The starting design is a 79-residue minibinder that lays its second and third helices against a largely helical bacterial target, a DUSAM domain-containing protein.

Target: MQAAIAAVHDEASRAEDTDWPQVLALYEVLMGLMDNPMVALNHAIATAMVHGPRAGLSLLEGLAREGRLEGNHRLDAVRAHLLERAGKTGAAVVHYRKAAERTTSLPERDYLLTQAARLSDEMA

Starting design: MESKEEKVREFSRAIEELRASGPDLSWLAIMVENLRYMFVHPDDDDVREAIWKVYRIYVRAFERYLRRRRRRRRRRRRR

Predicted structure:
């Protein structure tokens, strides 16, 4: 799974001038300019896109310990996605469901529950 | 020249498109939601401009992905 994602991104970078490394660099600048947990969350996502899901999950662990995203569905949604990419499917299902319970967006809730159901069926 | 309000509407359209495009793009939708939030609540104008620049990079990558996806769908229909 991770290898296929990395290959797709490598091809996009070479073929279409993908700016994922530039996006990471811009979030690193933003991290230096402001102390905002939404910036830190997006920085963790960008890190995962460039360096793989384990690197992103490590940053999420630090962000979760700070408490500023306690109960925030965005933390759980990102954690679920990265856990899935890392092959930790059972943990991903747990966090997709937590994100669905915590969002106020009905379309997003339906989407997150669909992801949880899809992964649960794959485990069976 | 785009006004602040036009830029906020562009964020919202991109989020809707990302959510509608399938499960592999959910994290991009989350990233764009977070950018929209920071764009609406900036500490100052320099922060707002930085947020817009980062968003523009995402939009271009996303547009290229959708363009490739549409070409693959057209090729499958012709087969």
């Amino acid at each position: 799974m991770q290898a296929a994602i990395a290959a797709v991104h490598d091809e996009a970078s070479r073929a279409e001038d993908t700016d994922w490394p530039q996006v990471l660099a811009l979030y690193e600048v933003l991290m230096g300019l402001m102390d905002n947990p939404m910036v830190a969350l997006n920085h963790a996502i960008a890190t995962a896109m460039v360096h793989g899901p384990r690197a992103g999950l490590s940053l999420l662990e630090g962000l979760a310990r700070e408490g500023r995203l306690e109960g925030n569905h965005r933390l759980d949604a990102v954690r679920a996605h990265l856990l899935e990419r890392a092959g930790k499917t059972g943990a991903a299902v747990v966090h997709y469901r937590k994100a669905a319970e915590r969002t106020t967006s009905l379309p997003e809730r339906d989407y997150l529950l669909t992801q949880a159901a899809r992964l649960s069926d794959e485990m069976a | 020249m785009e006004s602040k309000e036009e830029k906020v509407r562009e964020f919202s359209r991109a989020i809707e498109e990302l959510r509608a495009s399938g499960p592999d793009l959910s994290w991009l939708a989350i990233m764009v939601e977070n950018l929209r939030y920071m764009f609406v609540h900036p500490d100052d104008d320099d922060v707002r401009e930085a947020i817009w620049k980062v968003y523009r990079i995402y939009v271009r990558a996303f547009e290229r992905y959708l363009r490739r996806r549409r070409r693959r769908r057209r090729r499958r229909r012709r087969r």

The binder's second helix runs past the target's Tyr111, His81, Arg74 and Asn42, while its third rests on the target's Val23, Tyr27, Leu30 and Met34. Every structure and binding effect here is a model prediction, and none is an experimental finding. All replacements are in the binder, and each trial is compared with the current lead, initially the starting design.

Problem: The binder's Pro23 contacts target Tyr111, its Glu33 forms a salt bridge with target Arg74, and its Lys53 has no steady partner. Does Pro23Leu + Glu33Trp + Lys53Arg improve predicted binding, or is it a liability?

Solution: It is a large liability, and the variant cannot be placed with confidence. Losing the proline's fit or putting a bulky ring beside Arg74 could be responsible, but the three replacements cannot be separated.

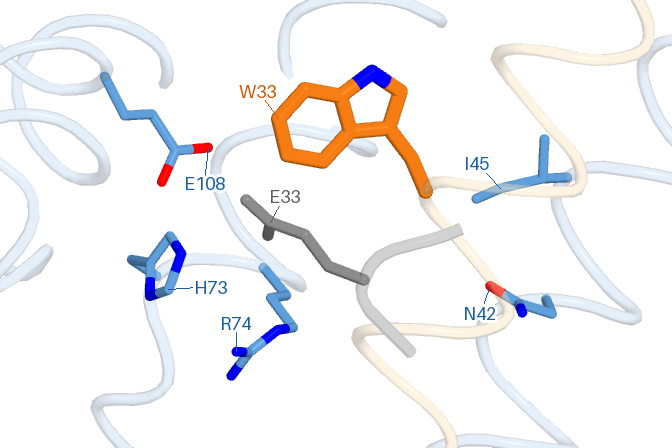
Glu33Trp, overlaid on the earlier pose near target His73, Arg74 and Glu108, with the old side chain gray, the new one orange and target residues blue. Here and below, any dashes link polar atoms that lie close in one sampled model; the text goes by what most predictions agree on, which may be fewer bonds.

Problem: The binder's Glu33 pairs with target Arg74 but also lies near the like-charged target Glu108. Does the Glu33Leu variant lose predicted affinity?

Solution: Yes, predicted affinity is lost, and no reliable pose emerges. Leucine probably suits this charged patch poorly because it offers no polar group in return for covering it.

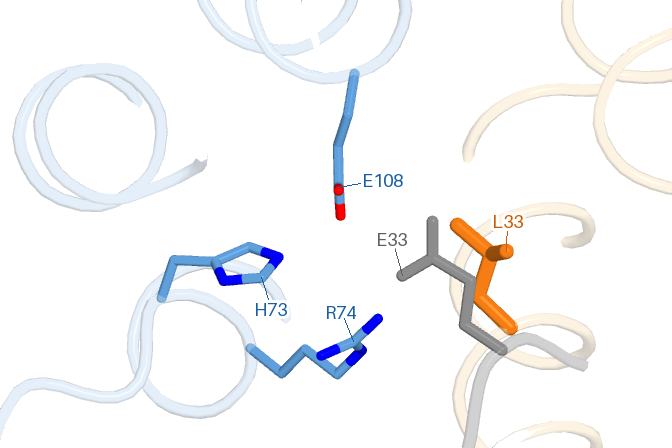
Glu33Leu with target His73, Arg74 and Glu108.

Problem: The binder's Asp24 grazes target Tyr111. Its Met31 lies against target Asn42 and Ile45, with a backbone hydrogen bond to Asn42. Is predicted binding preserved, improved or reduced following Asp24Ser + Met31Phe?

Solution: Sharply reduced, with the pose left uncertain. A rigid ring may not fit where flexible methionine does, though the serine could also contribute.

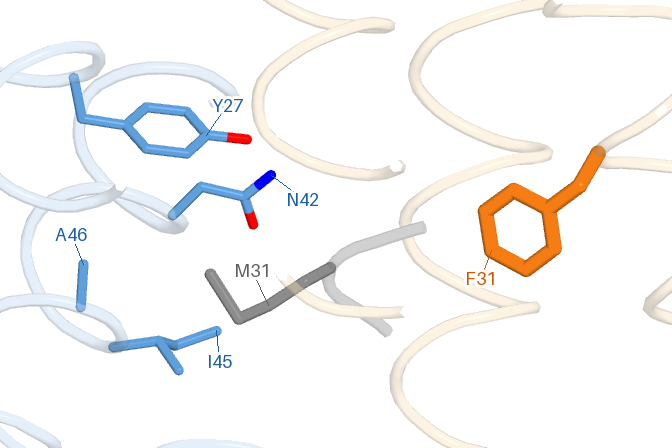
Met31Phe, overlaid on the earlier pose near target Tyr27, Asn42, Ile45 and Ala46.

Problem: The binder's Ile51 rests on target Leu30. What is the verdict on Ile51Tyr?

Solution: Detrimental, in the prediction. The binder adopts a different pose, in which the tyrosine has no lasting target contact. The ring may be too large for the original arrangement.

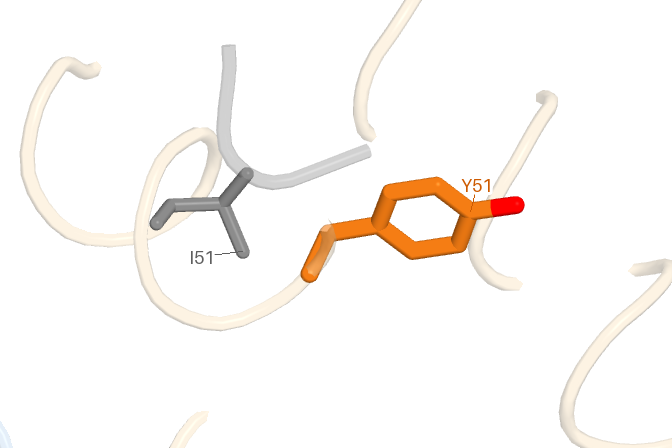
Ile51Tyr, with the old binder overlaid on the new pose and no target residue near enough to draw.

Problem: The binder's Asp43, in a loop, only brushes target Met34. Does Asp43Tyr help predicted binding, or hurt it?

Solution: Neither; it is about neutral and is not kept. The tyrosine leans on Met34 and hydrogen-bonds to target Asn36, but the pose shifts, parting binder Trp27 from target Ile45 and binder Tyr58 from target Trp20. Gains and losses may cancel.

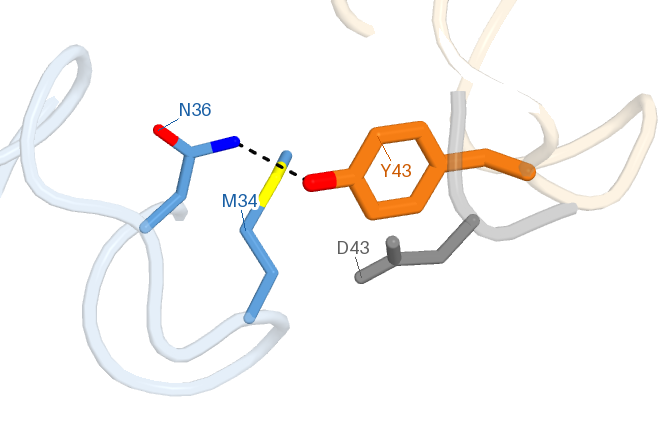
Asp43Tyr near target Met34 and Asn36, with the old binder overlaid on the new pose.

Problem: The binder's Glu33 still has target Arg74 as its partner and target Glu108 as a neighbor. Does the Glu33Arg variant lose predicted affinity?

Solution: Yes, a great deal, and its placement becomes unreliable. Repulsion from Arg74 probably outweighs any attraction to Glu108.

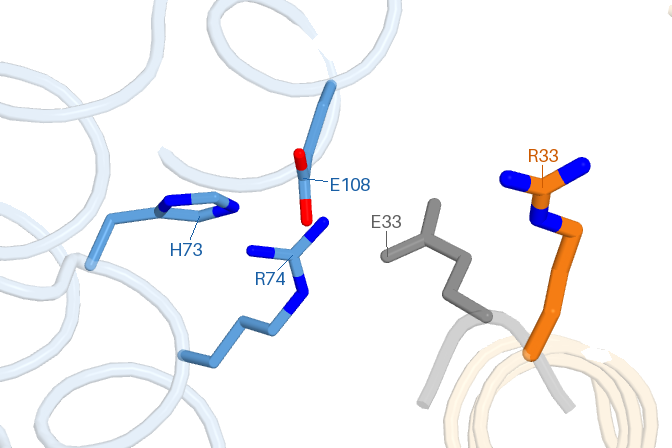
Glu33Arg with target His73, Arg74 and Glu108.

Problem: The binder's Val47, in the third helix, touches target Met34. Is predicted binding preserved, improved or reduced following Val47Gln?

Solution: Improved, and this becomes the current lead. Glutamine keeps the Met34 contact while the pose shifts. Binder Ile30, Met31 and Met38 now reach target His81, Tyr27 and Asn36, respectively, although contacts with target Tyr111 and Trp20 are lost elsewhere. A longer, polar side chain may suit this exposed edge, but the benefit could lie in the overall reseating.

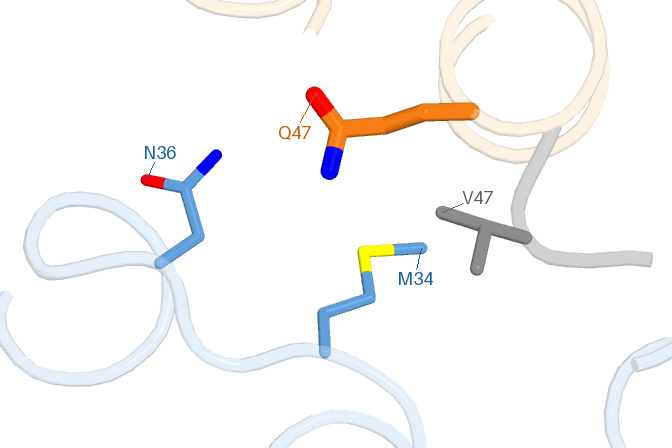
Val47Gln with target Met34 and Asn36.

Problem: The binder's Ser26 now hydrogen-bonds to target His81, and its Met38 lies against target Asn36, Met38 and Val39. What is the verdict on Ser26Ile + Met38Val?

Solution: Predicted to be beneficial, so both join the current lead. Isoleucine trades the hydrogen bond for packing against target His81, Tyr111 and Gln115. Valine keeps the contacts with target Asn36 and Met38, while the third helix loses contacts with target Met34 and His9. Covering aromatic surface with isoleucine is a plausible gain, but neither replacement is tested alone.

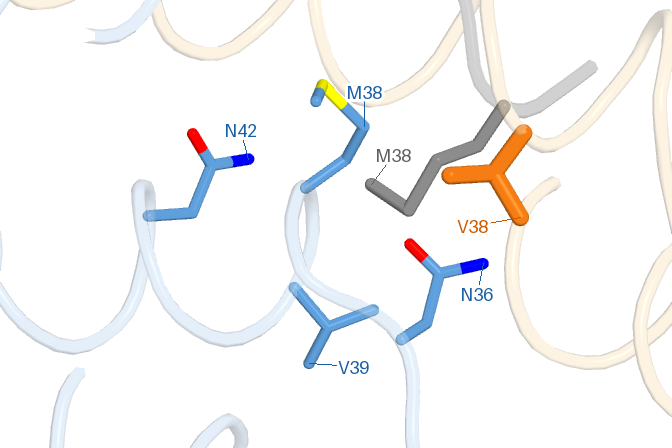
Met38Val with target Asn36, Met38, Val39 and Asn42.

Problem: The binder's Asn34 touches target Met38 and hydrogen-bonds to target Asn42. Its Tyr37 also touches that methionine, and its Arg72 has no steady contact. Does Asn34Gln + Tyr37Glu + Arg72His improve predicted binding, or is it a liability?

Solution: It is a large liability. The glutamine hydrogen-bonds to target Arg74 instead of Asn42, the glutamate forms a salt bridge with Arg74, and the histidine stays unengaged. Meanwhile binder Arg36 approaches the like-charged Arg74, and binder Ile26 leaves target His81. The longer amide may disturb a close fit at Asn42, though it is not isolated.

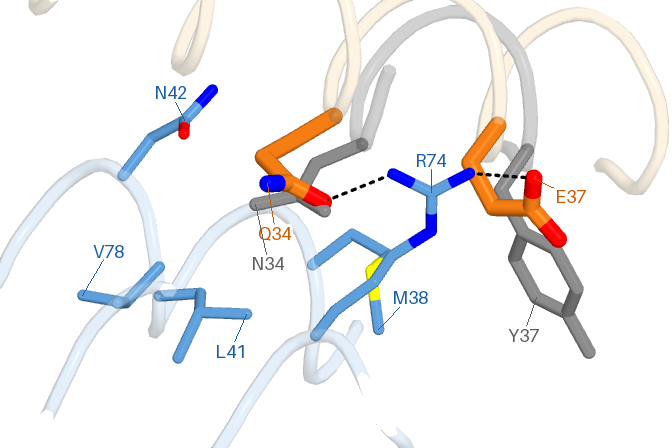
Asn34Gln + Tyr37Glu with target Met38, Leu41, Asn42, Arg74 and Val78.

Problem: The binder's Arg19, in the first helix, lies against target Glu108 and Tyr111. Does the Arg19Phe variant lose predicted affinity?

Solution: Yes, and by a wide margin. Phenylalanine touches Glu108 but not Tyr111, and binder Arg36 again nears target Arg74. A long cationic side chain probably suits an acid and an aromatic ring together better than a nonpolar ring does.

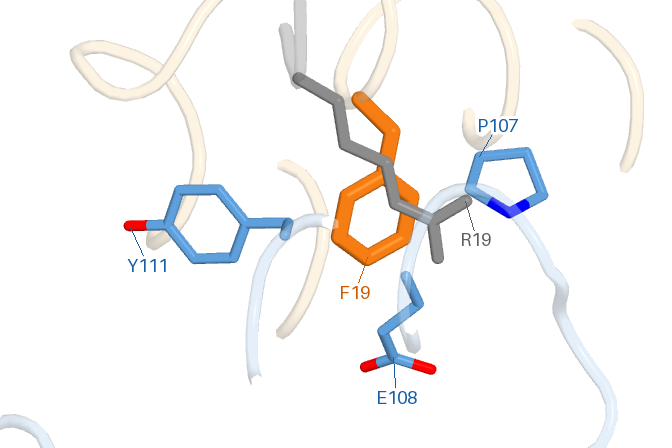
Arg19Phe with target Pro107, Glu108 and Tyr111.

Problem: The binder's Trp27 sits among target Thr18, Trp20, Met49 and His81. Is predicted binding preserved, improved or reduced following Trp27Tyr?

Solution: Preserved, so the current lead stands. The tyrosine gives up Thr18, adds target Ile45 and Leu82, and hydrogen-bonds to the His81 backbone. These contacts bring no net gain, which suggests that the site does not specifically need tryptophan.

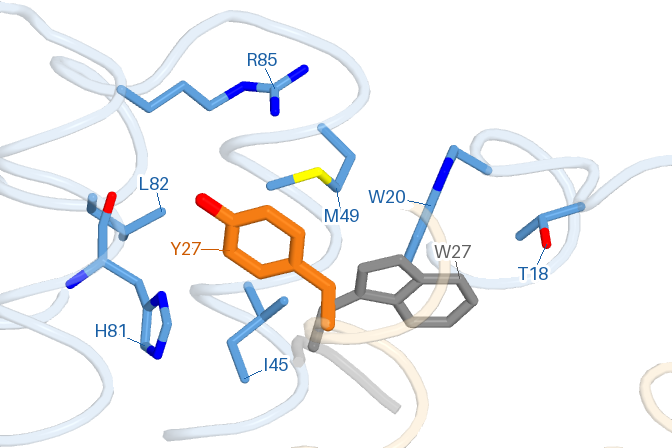
Trp27Tyr with target Trp20, Ile45, Met49, His81 and Leu82.

Problem: The binder's Asn34, Tyr37 and Val38 surround target Met38, with Asn34 hydrogen-bonded to target Asn42 and Val38 touching target Asn36. What is the verdict on Asn34Leu + Tyr37Met + Val38Tyr?

Solution: Strongly detrimental in the prediction, with no dependable pose. Leucine cannot make the asparagine's side-chain hydrogen bond, and tyrosine may crowd the space that valine fills. Any of the three could contribute.

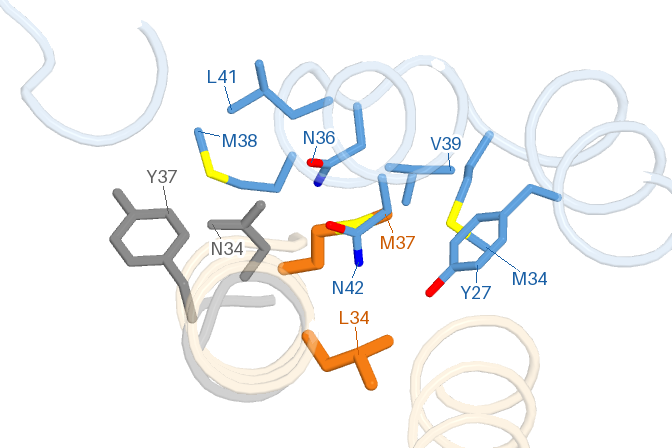
Asn34Leu + Tyr37Met, overlaid on the earlier pose near target Asn36, Met38, Leu41 and Asn42.

Problem: The binder's Met31 contacts target Trp20, Tyr27, Asn42 and Ile45. Its Ala50 scarcely reaches target Met34, and its Tyr58 touches and hydrogen-bonds to target Tyr27. Does Met31Leu + Ala50Leu + Tyr58His help predicted binding, or hurt it?

Solution: It helps, and all three enter the current lead. Binder Leu31 and His58 keep their predecessors' contacts, while Leu50 spreads across target Leu30, Leu33 and Met34. Binder Ile51 regains Met34, and binder Ile26 loses target His81. Filling the hydrophobic patch with Leu50 is an attractive explanation, but the credit belongs to the group.

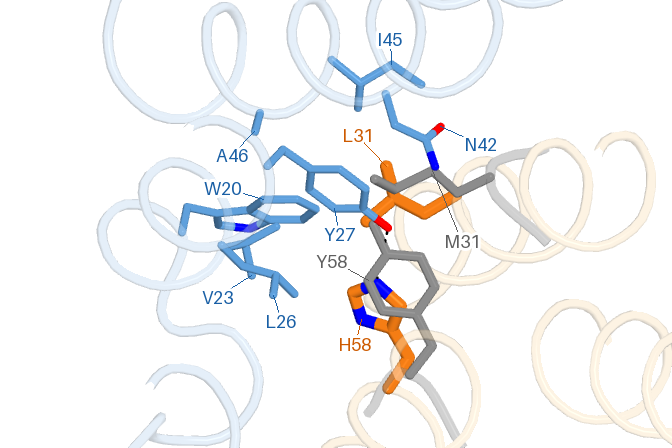
Met31Leu + Tyr58His with target Trp20, Val23, Tyr27, Asn42 and Ile45.

Problem: The binder's Tyr65 rests against target Asp17. Does the Tyr65His variant lose predicted affinity?

Solution: No, predicted affinity is preserved, and the current lead stays. Histidine has no steady target contact, so the tyrosine's peripheral contact probably contributes little.

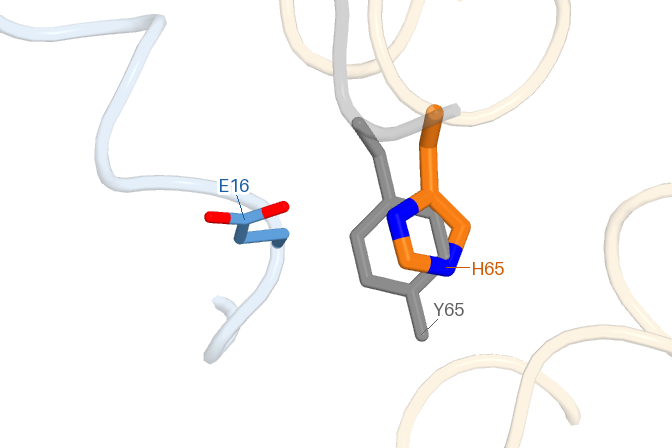
Tyr65His near target Glu16, with the old binder overlaid on the new pose.

Problem: The binder's Tyr37 touches target Met38 and hydrogen-bonds to target Asn72. Its Asp46 has no steady partner, and its Ile51 touches target Met34. Is predicted binding preserved, improved or reduced following Tyr37Glu + Asp46Glu + Ile51Ala?

Solution: Preserved, and none is kept. Binder Glu37 retains only the Met38 contact, Glu46 and Ala51 make no lasting ones, and binder Gln47 gains a hydrogen bond to target Asn36. Position 51 seems to tolerate shrinking better than enlargement. Tolerance of Tyr37Glu here also casts suspicion on Asn34Gln in the earlier combination.

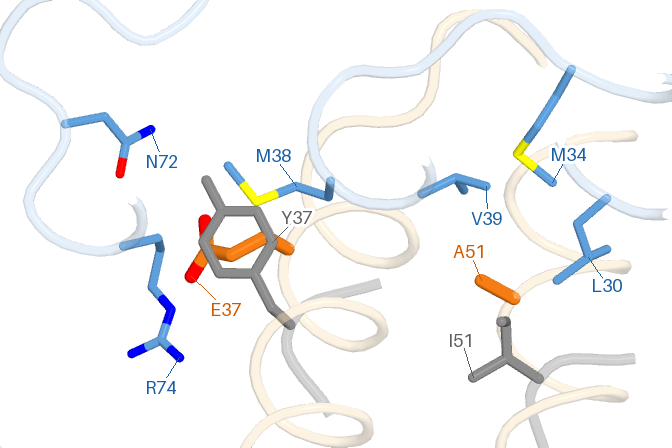
Tyr37Glu + Ile51Ala with target Leu30, Met34, Met38, Asn72 and Arg74.

Problem: The binder's Phe11 makes no steady target contact, while its Glu33 holds the salt bridge to target Arg74. What is the verdict on Phe11Met + Glu33Ser?

Solution: Neutral, in the prediction, so the current lead is unchanged. The methionine stays unengaged and the serine only grazes Arg74. Binder Asn34 loses its hydrogen bond to that arginine, but binder Tyr37 comes to rest against it. The salt bridge is apparently dispensable in this design, so the earlier losses with leucine and arginine may reflect what they introduce.

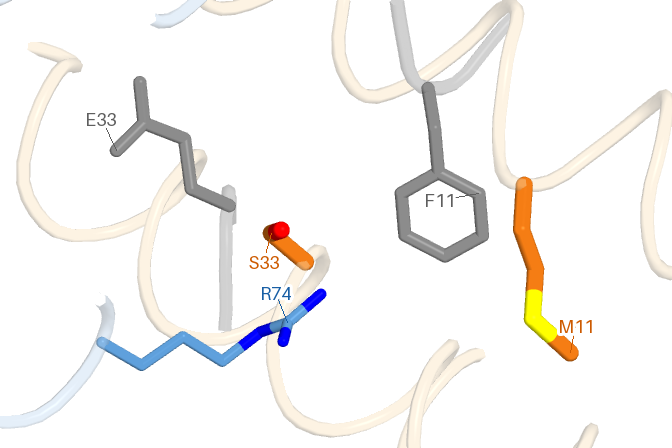
Phe11Met + Glu33Ser with target Arg74.

Problem: The binder's Glu33 pairs with target Arg74, and its Tyr37 contacts target Met38 and Asn72. Does Glu33Ser + Tyr37Glu improve predicted binding, or is it a liability?

Solution: Neither; it is neutral and is set aside. The serine hydrogen-bonds to Arg74, and binder Glu37 takes over the salt bridge. The arginine seems able to accept a partner from either turn of the helix.

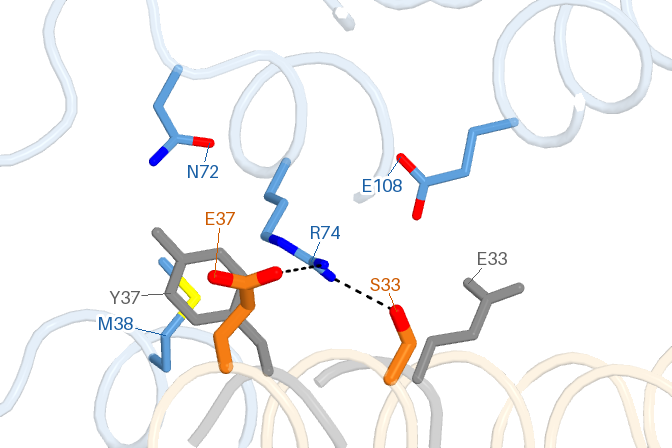
Glu33Ser + Tyr37Glu with target Met38, Asn72, Arg74 and Glu108.

Problem: The binder's Glu33 pairs with target Arg74, its Gln47 touches target Met34, and its Arg64 brushes target Ser13. Does the Glu33Asp + Gln47Arg + Arg64Glu variant lose predicted affinity?

Solution: No, predicted affinity holds, and the current lead remains. Aspartate keeps the salt bridge, though it lies near the like-charged target Glu108. Binder Arg47 retains Met34 and hydrogen-bonds to the backbone of target Leu33, while binder Glu64 finds no steady partner. Positions 33 and 47 probably keep enough of their former chemistry to play the same roles.

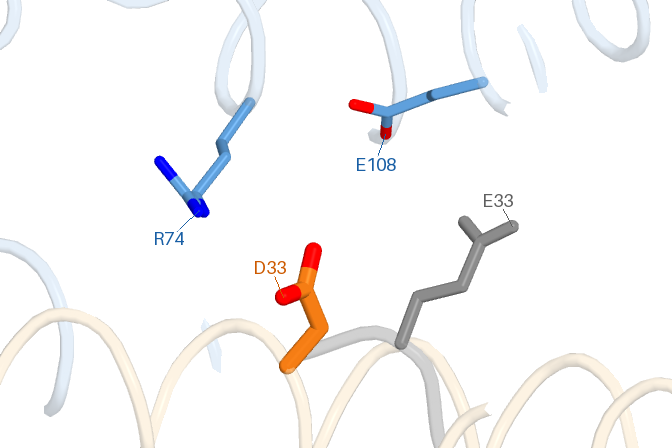
Glu33Asp with target Arg74 and Glu108.

Problem: The binder's Trp27 now spans target Trp20, Ile45, Met49, His81, Leu82 and Arg85. Is predicted binding preserved, improved or reduced following Trp27Pro?

Solution: Improved, making this the current lead. Proline touches only Trp20 and Met49, and binder Ile26 returns to target His81. The reduced contact does not itself explain the gain. Proline is often tolerated near the start of a helix, and removing a large aromatic ring may let this one settle better.

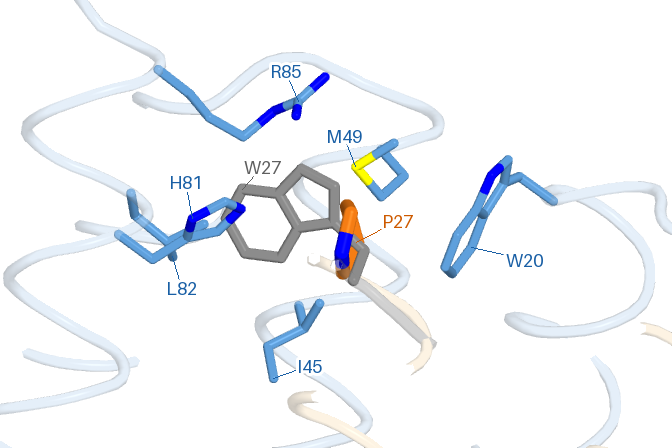
Trp27Pro with target Trp20, Ile45, Met49, His81, Leu82 and Arg85.

The best design overall carries Ser26Ile + Trp27Pro + Met31Leu + Met38Val + Val47Gln + Ala50Leu + Tyr58His. It is predicted to bind far better than the starting design, with a confidently modelled interface.

Final design: MESKEEKVREFSRAIEELRASGPDLIPLAILVENLRYVFVHPDDDDQRELIWKVYRIHVRAFERYLRRRRRRRRRRRRR

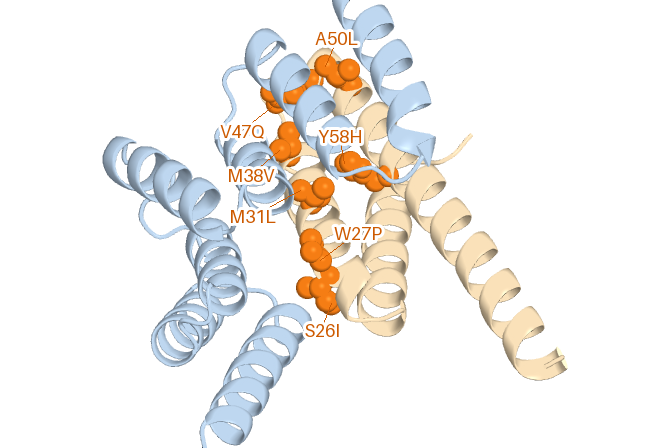
The whole final complex, with the target pale blue, the binder pale orange and side chains that differ from the start as orange spheres.

What does this target want from a binder? Along the second helix, the predictions favor compact nonpolar side chains: binder Ile26, Pro27, Ile30 and Leu31 cover target Trp20, Tyr27, Ile45, Met49 and His81, and binder Val38 meets target Asn36 and Met38. Along the third, they favor aliphatic packing by binder Leu50 and Val54 on target Leu30, with Leu50 also reaching target Met34. A long polar residue suits binder position 47, and a hydrogen-bonding ring at 58 suits target Tyr27.

The polar contacts need matching too. The predictions favor keeping binder Arg19 beside target Tyr111, and an acidic or small polar residue at binder position 33 facing target Arg74. Binder Asn34, hydrogen-bonded to target Asn42 and Arg74, also looks worth keeping, although it is only ever replaced alongside other residues.

The predictions disfavor leucine or arginine at binder position 33, phenylalanine at 19 and tyrosine at 51. Large rings at 31, 33 and 38 are suspect as well, on evidence from combined replacements only. Throughout, a well-matched side chain appears to count for more than one that simply touches more of the target.